Editing a minibinder against an HTH tetR-type domain-containing protein

The target was an HTH tetR-type domain-containing protein: MMDNPSRSERSRKLAIEAAFTIISRDGPGQLTFDAIARESGISKGGLMHQFRTKGNVLKALLEHQTEYFENFYRDSLATIGDTKPEAALLAQIATVRESTTQQHSIALAILAALVEDPELLSTVREGDAKKVKRIKAEAVDPELALLRWSAARGLALTAVFGLCPFSDKERGRLFDRLLDEDQWPSSPDVKVKKPRSARSSRSASHSDQSA

The starting minibinder was: SSSSYSSLSSSQKLFLIWLLKPIIQNAEDVLDELDKDDDDDDDGDDAEERRKKRNNYEQIRSLAKQALDKAQAS

Every structure and binding outcome described here was predicted by computation rather than measured.

The first candidate changed binder tyrosine 5 to phenylalanine and proline 22 to arginine, and was predicted to hold the target more weakly. Tyr5, in the N-terminal loop, had hydrogen-bonded to the backbone of target Leu114. Phenylalanine still lay against target Leu114 and Pro118 but lacked the hydroxyl for that bond, while position 22, in helix 1, only grazed target Leu163 either way. The lost bond was a plausible cause, though the edits were not separated.

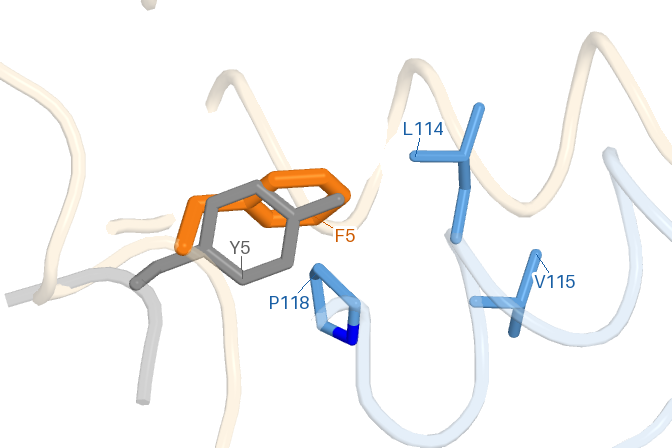
Tyrosine 5 to phenylalanine, with the old side chain gray, the new one orange, and target Leu114, Val115 and Pro118 blue. Throughout, dashed lines are the polar contacts of just the one model drawn; the discussion ignores those that don't recur across predictions.

Following isoleucine 60 to methionine and alanine 64 to threonine, the modelled complex showed impaired binding. In the incumbent, still the starting design, these helix 2 residues both rested on target Leu111, and Ile60 also reached target Leu108. The candidate could not be placed reliably, so I could only suspect that this hydrophobic patch had little room for a longer or more polar side chain.

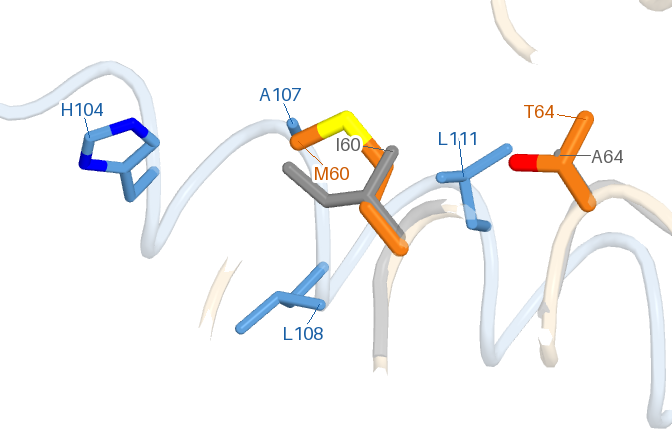
Isoleucine 60 to methionine and alanine 64 to threonine, overlaid on the incumbent's pose beside target His104, Ala107, Leu108 and Leu111.

The leucine 20 to methionine mutant was expected to bind about as well as the incumbent. Leu20, in helix 1, only brushed target Leu111 and Leu114. The flexible methionine settled against Leu111, but binder Ala67 came away from Leu114, perhaps an even trade. The edit was not kept.

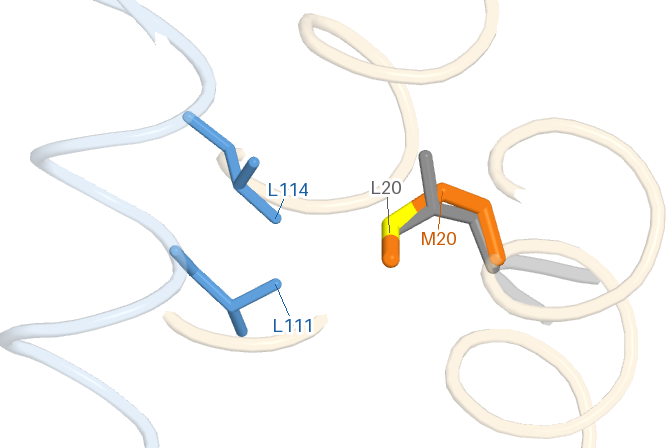
Leucine 20 to methionine, with target Leu111 and Leu114.

With leucine 20 to tyrosine instead, the predicted hold on the target was weaker. The ring made fuller contact with target Leu114, but binder Gln59 lost its hydrogen bonds to the backbone of target Ser24 and Arg25. Accommodating so bulky a group may have disturbed how the binder sat.

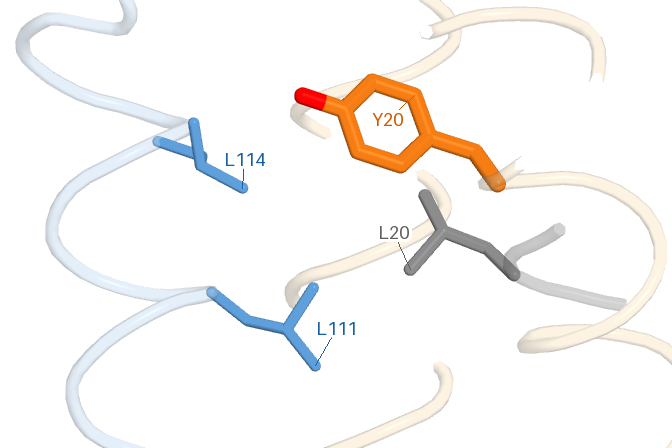
Leucine 20 to tyrosine, with target Leu111 and Leu114.

After leucine 63 to isoleucine, computed binding was severely impaired. Leu63, in helix 2, had nestled among target Pro28, Leu108 and Leu111, and the candidate found no dependable position. Isoleucine is the same size but branches nearer the backbone, which suggested that shape mattered here beyond simple hydrophobicity.

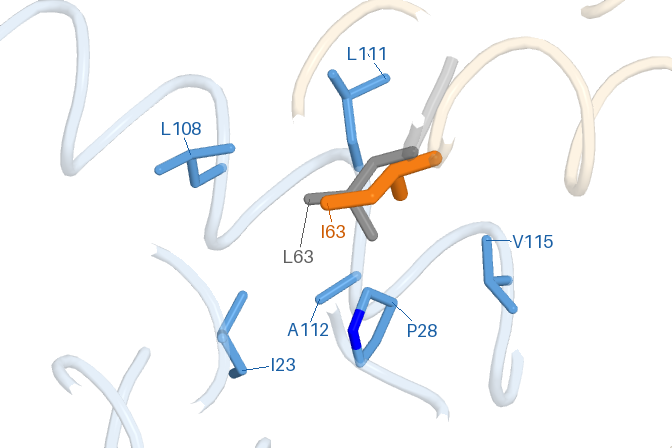
Leucine 63 to isoleucine, near target Pro28, Leu108, Leu111, Ala112 and Val115.

The asparagine 56 to phenylalanine mutant was predicted to bind more avidly, and it became the incumbent. Asn56, in helix 2, had touched target His104; phenylalanine kept that contact and extended to target Leu108. Covering more nonpolar surface apparently outweighed the loss of the hydrogen bonds from binder Gln59 to target Ser24 and Arg25.

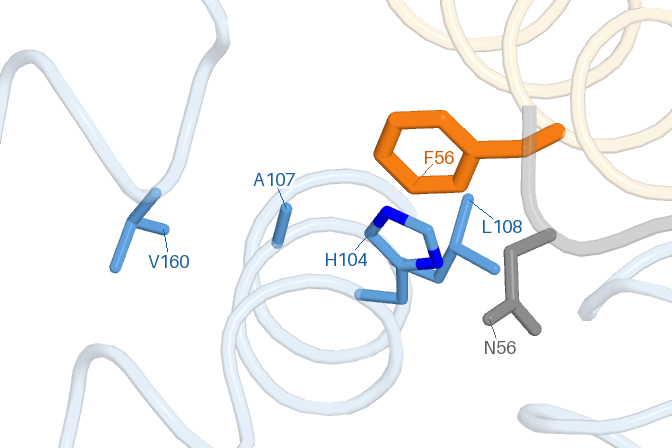
Asparagine 56 to phenylalanine, with target His104, Ala107, Leu108 and Val160.

Adding tyrosine 5 to phenylalanine and alanine 67 to leucine was expected to loosen the hold greatly. Position 5 lost both its hydrogen bond and its packing with target Leu114, retaining target Pro118. In helix 2, Leu67 kept alanine's contact with Leu114 and added target Val115, but binder Leu63 and Gln66 left Val115, and binder Leu16 left Leu114. The leucine may have crowded out its neighbours, although its share of the damage was uncertain.

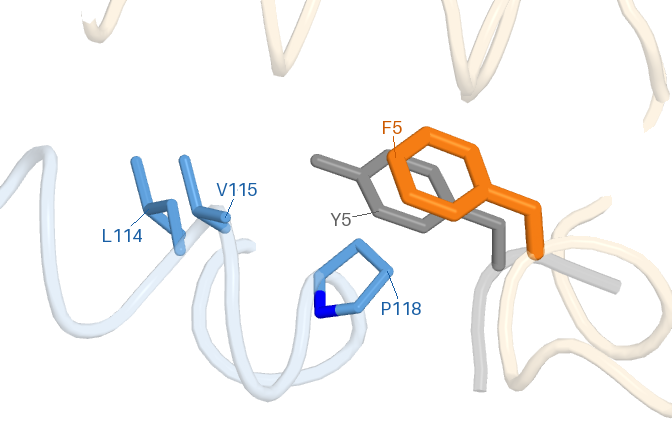
Tyrosine 5 to phenylalanine, with target Leu114, Val115 and Pro118.

Following tyrosine 5 to phenylalanine with aspartate 45 to glutamate, the complex showed poorer predicted binding. Neither acid at position 45, in helix 2, made lasting contact with the target. Phe5 stayed against target Leu114 and Pro118 without the backbone hydrogen bond, making the missing hydroxyl the likelier cause.

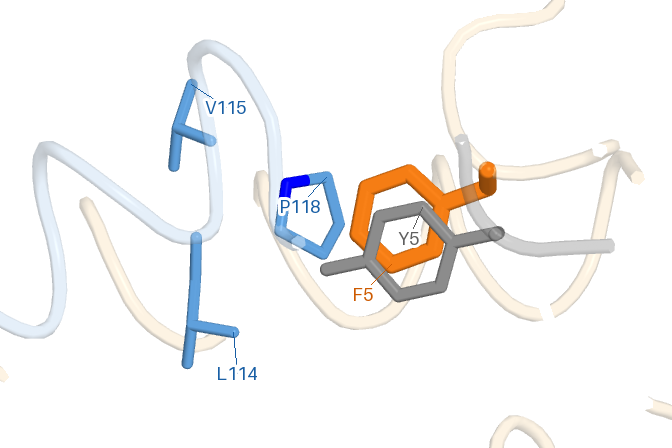
Tyrosine 5 to phenylalanine, beside target Leu114, Val115 and Pro118.

The candidate with phenylalanine 56 to tyrosine and leucine 63 to tyrosine was expected to bind more avidly, and both edits passed into the new incumbent. Position 56 kept target His104 and exchanged Leu108 for Pro28. Where Leu63 had touched target Pro28, Leu111 and Val115, Tyr63 spread across Leu58, Leu108, Leu111, Ala112 and Val115, a nonpolar surface plausibly suited to a broad ring. Binder Lys52 gained a hydrogen bond to the backbone of target Arg25, and binder Asn55 and Gln59 met target Gly29 and Pro28, respectively, while binder Ala67 left target Leu114. Neither tyrosine could take sole credit.

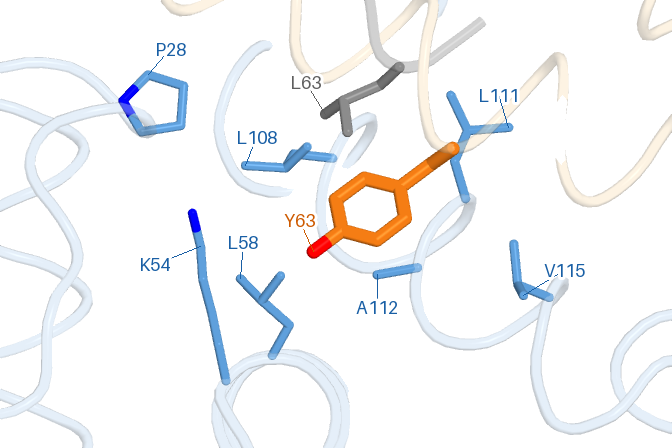
Leucine 63 to tyrosine, among target Pro28, Lys54, Leu58, Leu108, Leu111, Ala112 and Val115.

With isoleucine 60 to alanine and alanine 67 to leucine, the target was predicted to be held far more weakly. Ile60 had covered target Ala107, Leu108 and Leu111, whereas Ala67 scarcely reached target Val115. No trustworthy arrangement emerged. Alanine may have left a hollow in the interface, leucine may have been too large for its place, or both.

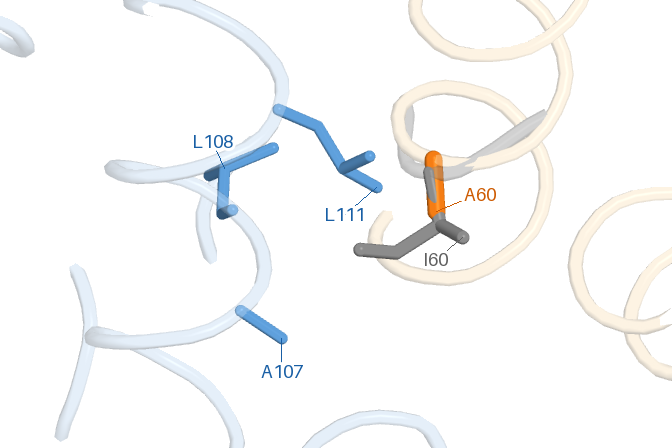
Isoleucine 60 to alanine, overlaid on the incumbent's pose beside target Ala107, Leu108 and Leu111.

After glutamine 66 to valine and lysine 70 to valine, modelled binding fell sharply. Both original residues, late in helix 2, had leaned on target Val115, and Lys70 had hydrogen-bonded to its backbone. Val66 kept contact, but Val70 hardly reached and made no such bond. The binder shifted, gaining some contacts while losing those with target Arg25 and Gly29. Valine's short reach and modest helix preference could both have contributed.

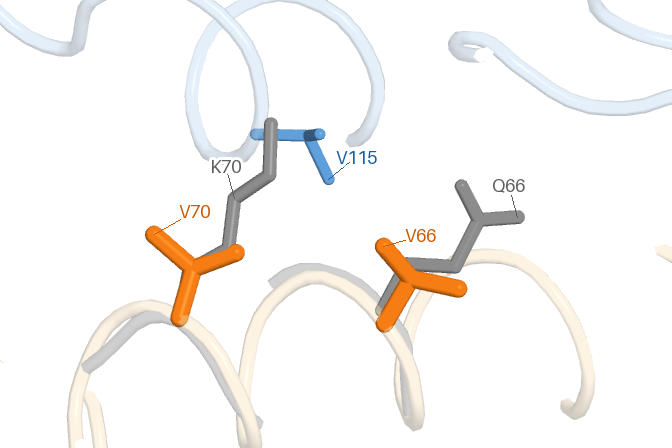
Glutamine 66 to valine and lysine 70 to valine beside target Val115, with the incumbent overlaid on the candidate's pose.

The mutant combining tyrosine 5 to phenylalanine and tyrosine 56 to phenylalanine was expected to bind much less avidly. Phe5 lay against target Leu114 without the hydrogen bond, and Phe56 kept target His104 but left Pro28 for Ala107 and Leu108. The binder moved, and its Lys52, Asn55 and Gln59 lost their contacts around target Arg25 to Gly29. Either missing hydroxyl could have been responsible.

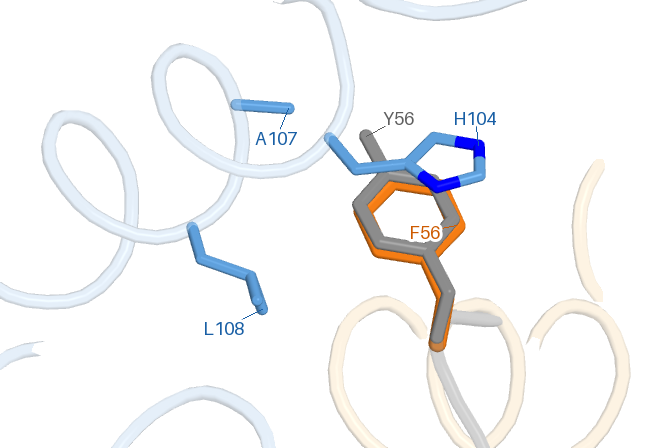
Tyrosine 56 to phenylalanine beside target His104, Ala107 and Leu108, with the incumbent overlaid on the candidate's pose.

Adopting serine 4 to threonine and glutamine 66 to tyrosine was predicted to weaken the hold greatly. Ser4, in the loop, had only skimmed target Pro118, while Gln66 rested on target Val115. A large ring at position 66 might have fitted poorly, but without a reliable placement the contacts could not explain the result.

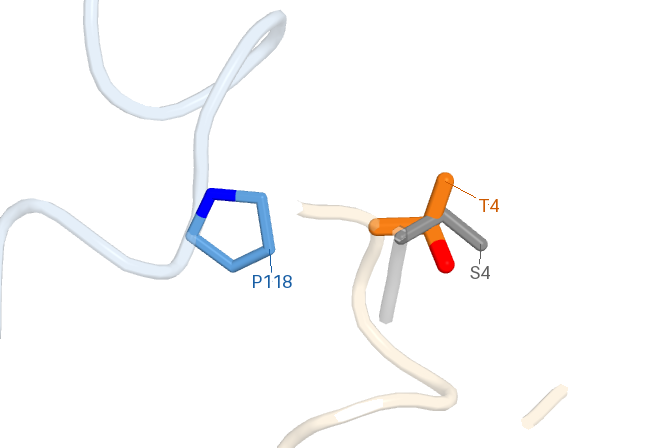
Serine 4 to threonine, overlaid on the incumbent's pose near target Pro118.

Following tyrosine 56 to phenylalanine alone, computed binding was severely impaired. The ring stayed on target His104 but traded Pro28 for Ala107, and the binder shifted, parting its Lys52, Asn55 and Ile60 from target Arg25, Gly29 and Ala107, respectively. Phenylalanine had improved on asparagine earlier, yet with Tyr63 present, tyrosine was strongly preferred. Its hydroxyl had no evident hydrogen-bond partner on the target, so it may have acted by influencing where the ring sat.

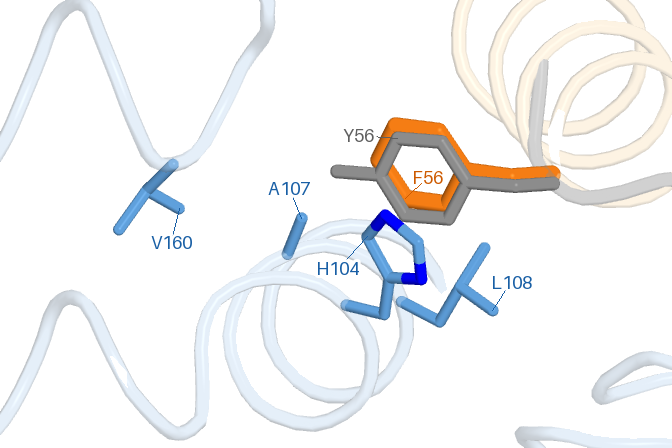
Tyrosine 56 to phenylalanine beside target His104, Ala107, Leu108 and Val160, with the incumbent overlaid on the candidate's pose.

With tyrosine 5 to phenylalanine on its own, the predicted hold was weaker. Phe5 retained target Pro118 and added packing against target Leu114, but lost the hydrogen bond to that residue's backbone. Contacts around target Arg25 to Gly29 also rearranged. This isolated the hydroxyl's contribution and, in keeping with every earlier candidate carrying the edit, suggested that the bond helped anchor the loop.

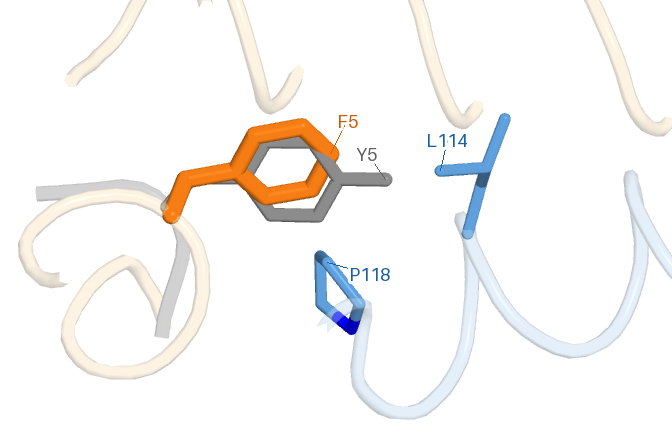
Tyrosine 5 to phenylalanine beside target Leu114 and Pro118, with the incumbent overlaid on the candidate's pose.

The serine 4 to lysine mutant was expected to bind much as the incumbent did, and was not kept. Where serine had grazed target Pro118, lysine formed a salt bridge with target Asp117. Meanwhile binder Lys52, Asn55 and Tyr56 lost target Arg25, Gly29 and Pro28, respectively. Gains and losses may have cancelled, or each may have been small, since exposed charge pairs compete with water and often add little.

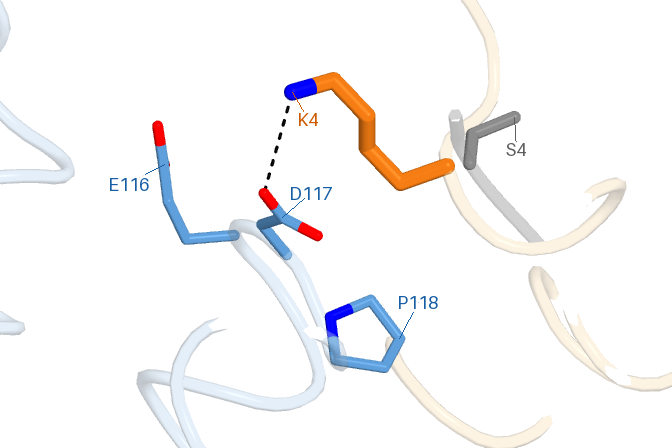
Serine 4 to lysine beside target Glu116, Asp117 and Pro118, with the incumbent overlaid on the candidate's pose.

After leucine 8 to tyrosine and glutamine 12 to tyrosine, the complex showed far poorer predicted binding. Leu8, in the loop, had rested on target Pro118, whereas Tyr8 found no consistent partner. Position 12, in helix 1, swapped glancing contacts with target Ser122 and Arg125 for equally slight ones with Leu114 and Pro118. The binder moved, and its Tyr5 lost both the Leu114 hydrogen bond and the Pro118 contact, as though the added bulk had unseated the loop.

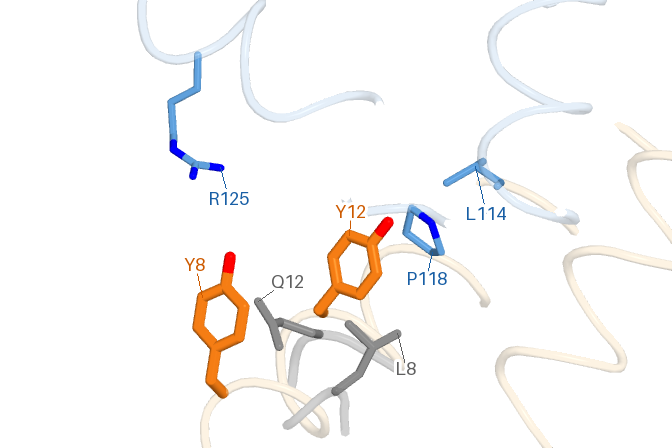
Leucine 8 to tyrosine and glutamine 12 to tyrosine near target Leu114, Pro118 and Arg125, with the incumbent overlaid on the candidate's pose.

The best design overall differed from the start by asparagine 56 to tyrosine and leucine 63 to tyrosine. It was predicted to bind far better than the starting design, with a confidently modelled interface.

Its sequence was: SSSSYSSLSSSQKLFLIWLLKPIIQNAEDVLDELDKDDDDDDDGDDAEERRKKRNYYEQIRSYAKQALDKAQAS

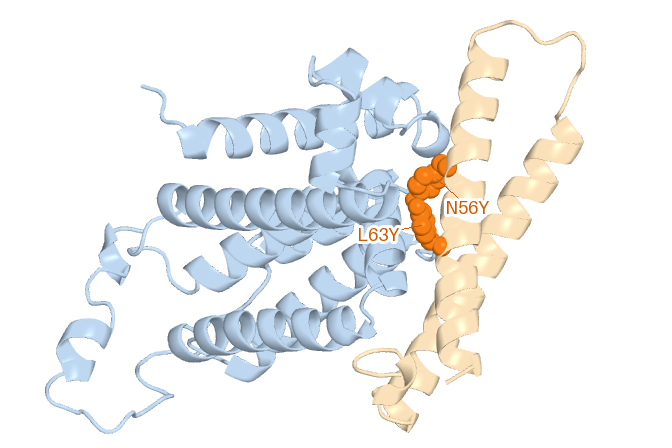
The whole final complex, with the target pale blue, the binder pale orange, and the altered side chains, binder Tyr56 and Tyr63, as orange spheres.

Taken together, the predictions favored a binder helix fitted closely to the hydrophobic surface around target Leu108, Leu111 and Val115. On the binder, that meant tyrosines together at 56 and 63, the first against target Pro28 and His104 and the second reaching target Leu58 and Ala112, with isoleucine at 60 and small alanines at 64 and 67. Around this core they favored side chains able to hydrogen-bond to the target backbone: binder Tyr5 to Leu114 and, less certainly, binder Lys70 to Val115. Binder Leu8, Leu16 and Ile23 supplied nonpolar contacts with target Pro118, Leu114 and Phe161, respectively, and binder Gln66 flanked target Val115.

The predictions disfavored removing the hydroxyl from binder Tyr5 or Tyr56, or placing isoleucine at 63 or tyrosine at 20. Candidates edited at 8, 12, 60, 64, 66, 67 or 70 also fared worse, though those edits came only in pairs. New contacts from methionine at 20 or lysine at 4 brought no predicted gain, so a local contact was best judged alongside what happened to the rest of the interface.